The target is an N-acetyltransferase domain-containing protein from Bacteroidota.

Target sequence: MKEIPHEIRHNEKNMRFEVEEAGEVAHLEYRLYKGDMALMHTEVPSALEGKGVASALVKYAFAYAAAHHLPVMVYCPYVAAFIQRHPEYQAQVDTKNNRS

Starting nanobody, numbered sequentially along the chain: EVQLVESGGGLVRAGGSLRLSCAASLRGLNEGLIIMGWFRQDPGKEREFVAAINSRSGGTSYPDSVKGRFTISKDNARNAVYLQMNNLKPEDTAVYYCAVLDLAVTSDDGQYYWGQGTQVTVSS

Every structure and binding outcome here comes from prediction, not measurement.

Q: I'm curious: do G32D, L101I and T106I leave the target bound more firmly than the starting design does?

A: Yes, more firmly, as predicted, making this variant the reference. In CDR3, Ile106 keeps threonine's contacts with target Lys59 and Tyr60, adding Ala56 and a backbone hydrogen bond to Lys59. Its greasier side chain plausibly suits this helix face. Ile101 trades target Tyr89 for Glu88, binder Gln111 gains a hydrogen bond to Tyr89, and CDR1's Asp32 only grazes the target. No single mutation can claim the gain.

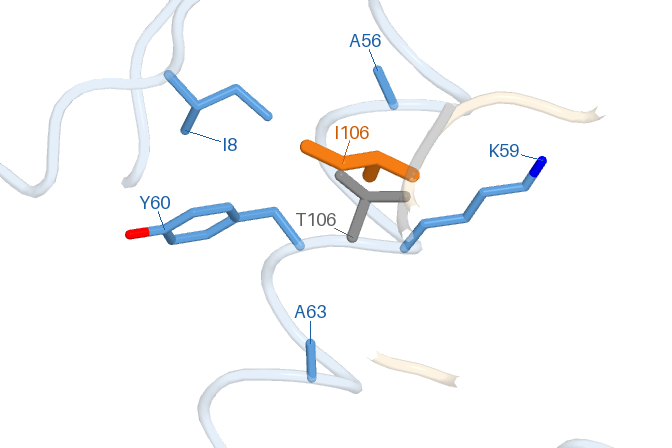
T106I near target Ala56, Lys59 and Tyr60, with the old side chain gray, the new orange and target residues blue. Here and below, any dashes link polar atoms that lie close in one sampled model; the discussion ignores those that don't recur across predictions.

Q: Does Y112Q bring about stronger binding than the reference's?

A: No, predicted binding weakens sharply, and no reliable pose emerges. CDR3's Tyr112 both rests against target Glu88 and hydrogen-bonds to it. Glutamine can donate a hydrogen bond, but probably lacks the ring's reach and surface.

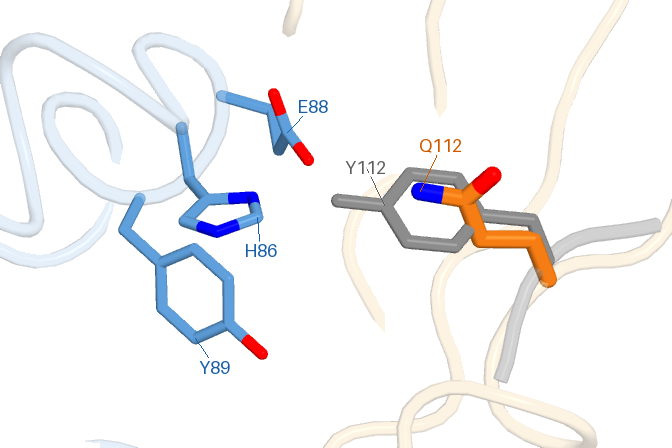
Y112Q beside target His86, Glu88 and Tyr89.

Q: Tighter or looser binding after D32N, I106V and Q111N?

A: Looser, in the model. The smaller Val106 loses target Ala56 and the backbone bond to Lys59. Asn111 still bonds to target Tyr89 but no longer to Lys59, and Asn32 makes no lasting contact. Shorter side chains may be responsible, though the effects are inseparable.

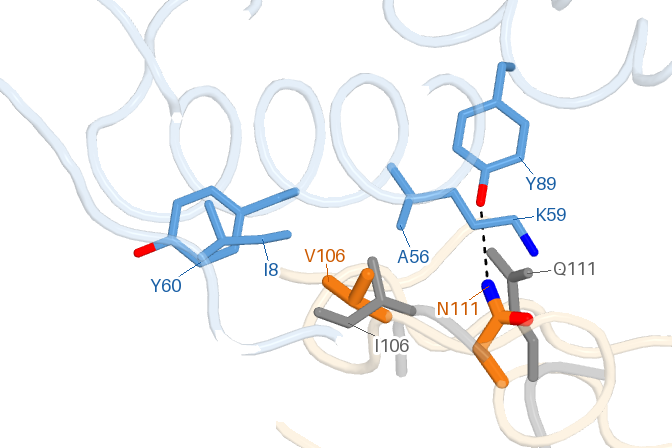
I106V and Q111N with target Ala56, Lys59, Tyr60 and Tyr89.

Q: Do N54L and S107G leave the target held more firmly?

A: Yes, far more firmly by prediction, and this becomes the reference. CDR2's Leu54 lies against target Gln92, where asparagine met Ala91. Gly107 forms a backbone hydrogen bond to target Lys59, which serine only brushed. Binder Leu33 and Leu103 reach Ala63 and Ile35 reaches Gln92, while Arg56 loses its bond to His69. Closer nonpolar packing may explain the pair's advantage.

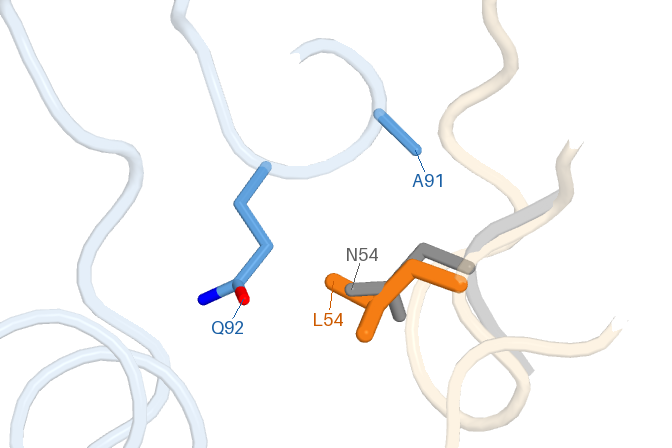
N54L beside target Ala91 and Gln92.

Q: Do A52M and Y112H bring stronger binding?

A: No, computed binding is much weaker, without a dependable pose. Binder Ala52 and Tyr112 both touch target Glu88. Methionine may crowd it, histidine may fall short of it, or both.

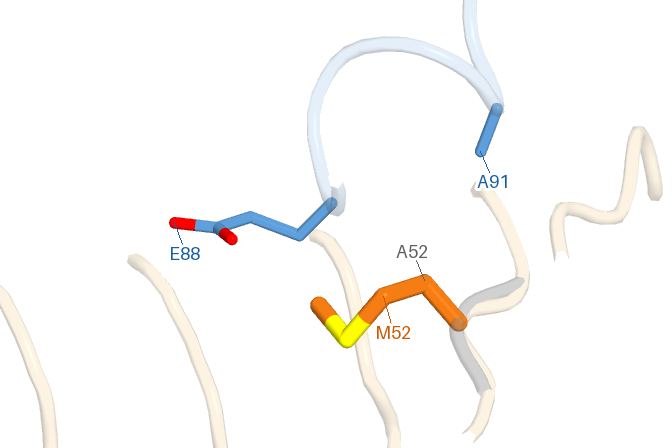
A52M near target Glu88 and Ala91, laid onto the earlier design's pose.

Q: Tighter or looser after G59Q?

A: Looser, the prediction says. Where CDR2's glycine skimmed target Ala91, glutamine presses against it and hydrogen-bonds to the backbones of Ala91 and Val93. Framework Phe39 also reaches target Glu88. However, binder Leu33 loses Ala63, Ile35 loses Gln92, and Ser61 loses its bond to Pro87. The added bulk may shift the whole fit.

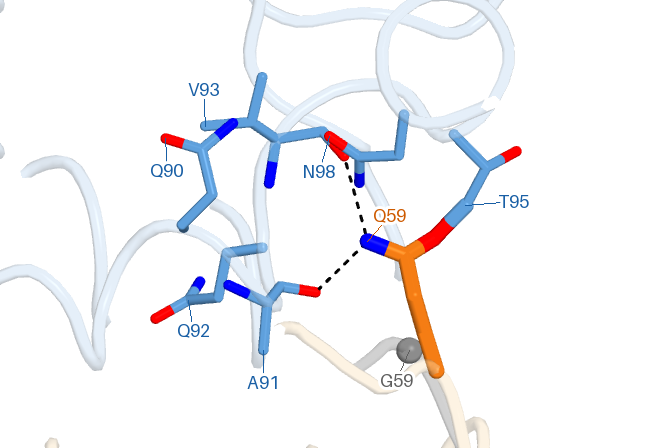
G59Q near target Ala91, Gln92 and Val93.

Q: I wonder, does N30D leave the target bound more firmly?

A: Yes, it is predicted to, and becomes the reference. Neither residue at this CDR1 position steadily touches the target, so the effect seems indirect. Binder Ile106 gains target Met1 and Gly107 pairs backbones with Glu3, while Leu103 leaves Ala63. The contacts don't reveal why.

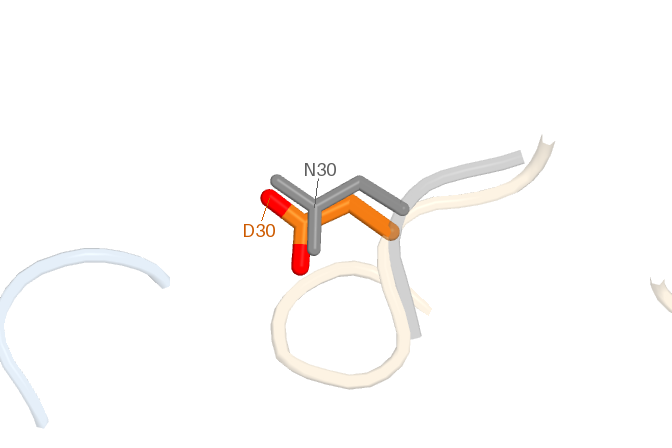
N30D, with no target residue close enough to draw.

Q: Do A52E and L103V strengthen binding?

A: No, modelled binding drops steeply and the pose becomes uncertain. Glu52 would put a negative charge where alanine meets target Glu88, and valine would shorten the CDR3 side chain resting on target Tyr89. Either could be responsible.

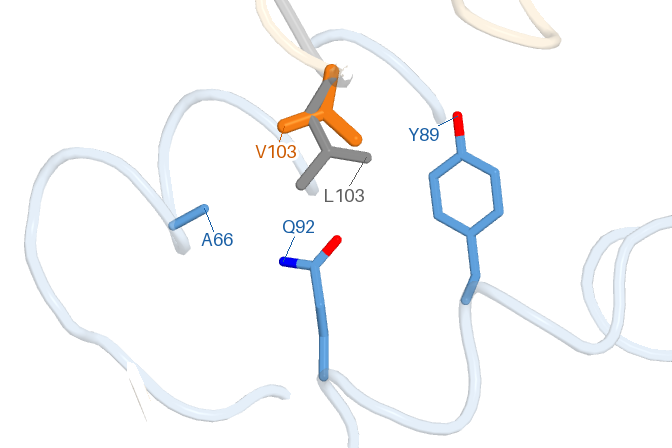
L103V near target Ala66, Tyr89 and Gln92, laid onto the earlier design's pose.

Q: Tighter or looser after D32N and L54N?

A: Much looser, as computed. The reference's Asp32 sits against target His69, which neutral Asn32 merely grazes. Asn54 keeps target Ala91 but loses leucine's contact with Gln92. Both the charge and the nonpolar surface may matter.

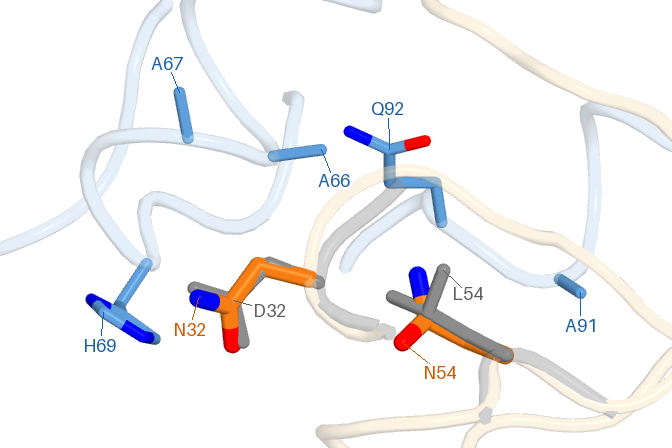
L54N and D32N with target Ala66, His69, Ala91 and Gln92.

Q: Does L33I leave the target held more firmly?

A: No, far less firmly in the model. CDR1's Leu33 spans target Ala63, Ala66 and Ala67, whereas isoleucine misses Ala63. Binder Ile35 also loses Gln92, and Ile106 loses Met1. The two residues are isomers, so shape probably matters: branching nearer the backbone seems to suit this alanine patch poorly.

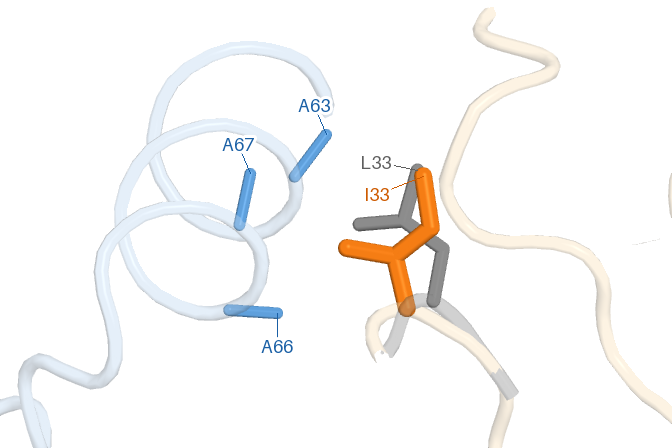
L33I facing target Ala63, Ala66 and Ala67.

Q: Does I53M bring about stronger binding?

A: No; predicted binding roughly matches the reference, which stays. Both side chains at this CDR2 position only skim target Ala91. Binder Ile35 loses Gln92 and Ser61 loses its bond to Pro87, suggesting that those contacts are dispensable.

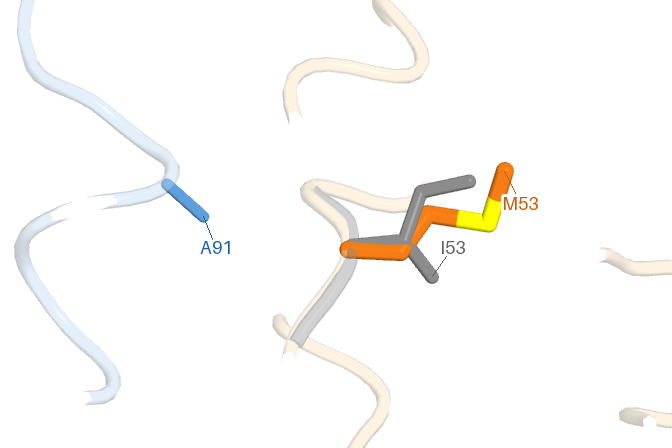
I53M near target Ala91.

Q: Tighter or looser after D32T and I101G?

A: Far looser by prediction, with no trustworthy pose. Threonine removes the charge beside target His69, and glycine removes the side chain touching target Glu88. Glycine may also slacken CDR3, but neither mutation is isolated.

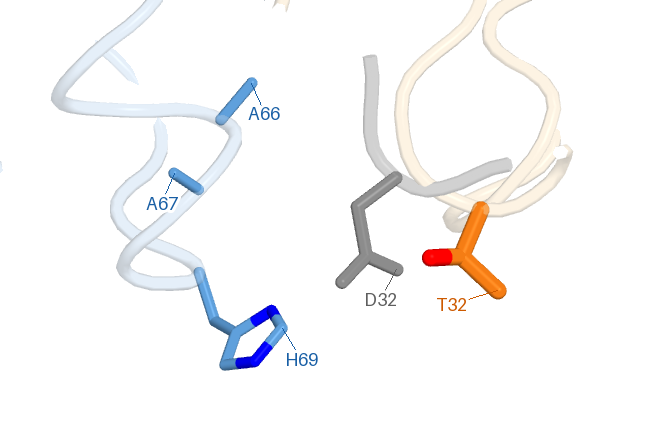
D32T near target Ala66, Ala67 and His69.

Q: Might G28Y and A104V leave the target bound more firmly?

A: No, the computed hold is much weaker. Ala104 nestles against target Lys2 and pairs with its backbone. Val104 does neither, perhaps being too bulky, and CDR1's Tyr28 loses glycine's faint touch on Lys2. New contacts, including a salt bridge from binder Asp109 to Lys2, come with losses at target Met1, Ala63 and His69.

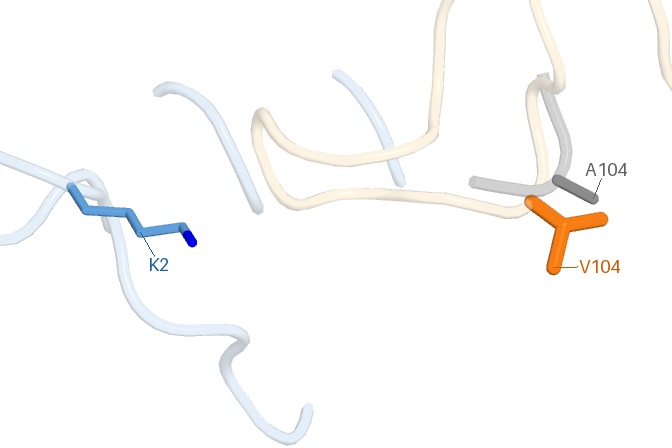
A104V beside target Lys2.

Q: Do G107S and Q111N strengthen binding?

A: No; modelled binding is about level, and the reference is kept. Ser107 preserves glycine's backbone bonds to target Glu3 and Lys59 and also leans on Glu3. Asn111 loses the bond to target Tyr89. Both changes appear tolerable, unless they offset each other.

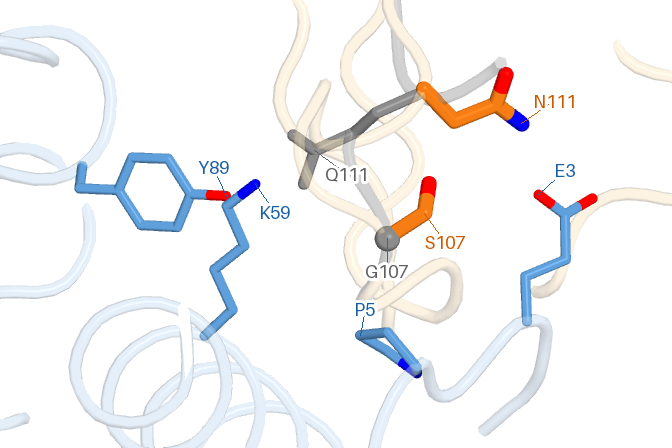
G107S and Q111N with target Glu3, Lys59 and Tyr89.

Q: Tighter or looser after G107E?

A: Much looser, as predicted. Glutamate loses both of glycine's backbone bonds and just brushes target Pro5. Binder Ile106 loses Met1 and Ala56, though Leu103 regains Ala63. Since serine keeps those bonds, glutamate's size or repulsion from target Glu3 is the likely cause.

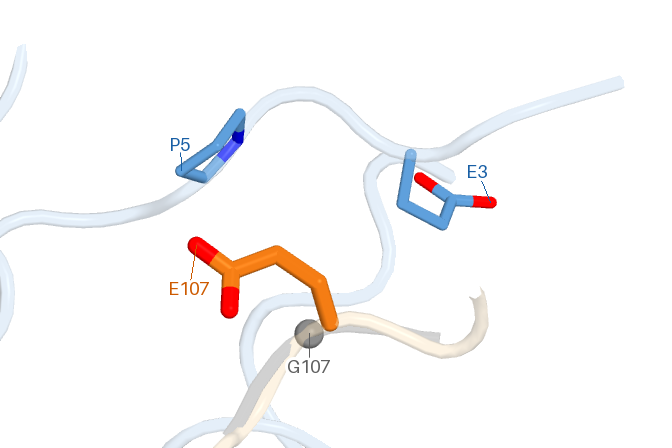
G107E near target Glu3 and Pro5.

Q: Does I106Y leave the target held more firmly?

A: No, far less firmly in the prediction. Ile106 is surrounded by target Met1, Ile4, Pro5, Ala56, Lys59 and Tyr60, and pairs backbones with Lys2. Tyrosine retains only Lys59 and Tyr60, and contacts at binder Asp32, Leu33 and Ile35 also slip. The ring is probably too large for this niche.

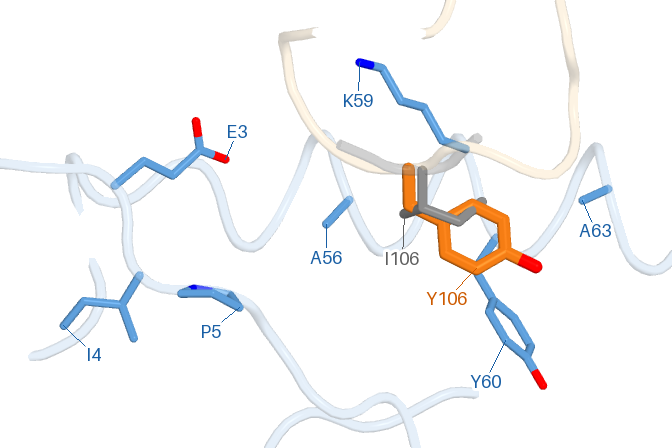
I106Y among target Ile4, Pro5, Ala56, Lys59 and Tyr60.

The best design carries N30D, G32D, N54L, L101I, T106I and S107G. It has a confidently modelled interface and is predicted to bind far more strongly than the start.

Final sequence: EVQLVESGGGLVRAGGSLRLSCAASLRGLDEDLIIMGWFRQDPGKEREFVAAILSRSGGTSYPDSVKGRFTISKDNARNAVYLQMNNLKPEDTAVYYCAVIDLAVIGDDGQYYWGQGTQVTVSS

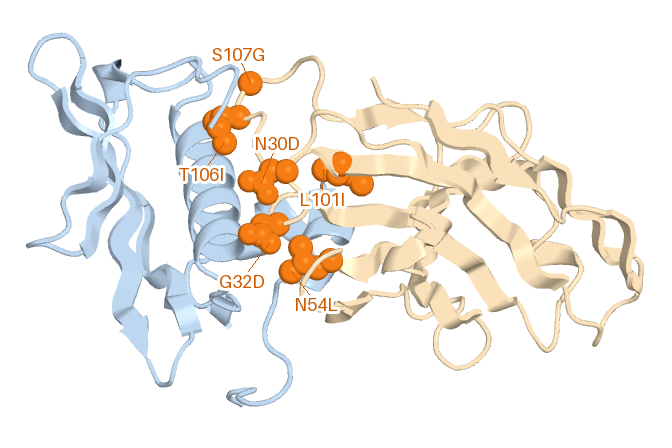
The final complex, with the target pale blue, the binder pale orange and changed side chains as orange spheres.

The predictions favor a binder that grips three areas of this target. At the N-terminus and the Ala56–Tyr60 helix face, they favor isoleucine at binder position 106, flanked by small residues whose backbones can hydrogen-bond: alanine at 104 and glycine or perhaps serine at 107. Along target Ala63–His69, they favor Leu33 and probably Asp32. Around target Glu88–Gln92, they favor Tyr112, with Ala52, Leu54, Ile101 and Leu103 supported only by combined mutations. Away from the interface, Asp30 also helps.

They disfavor bulk at binder positions 59 and 106, glutamate at 107, isoleucine at 33 and glutamine at 112. Across these variants, a close fit appears to count for more than extra polar bonds.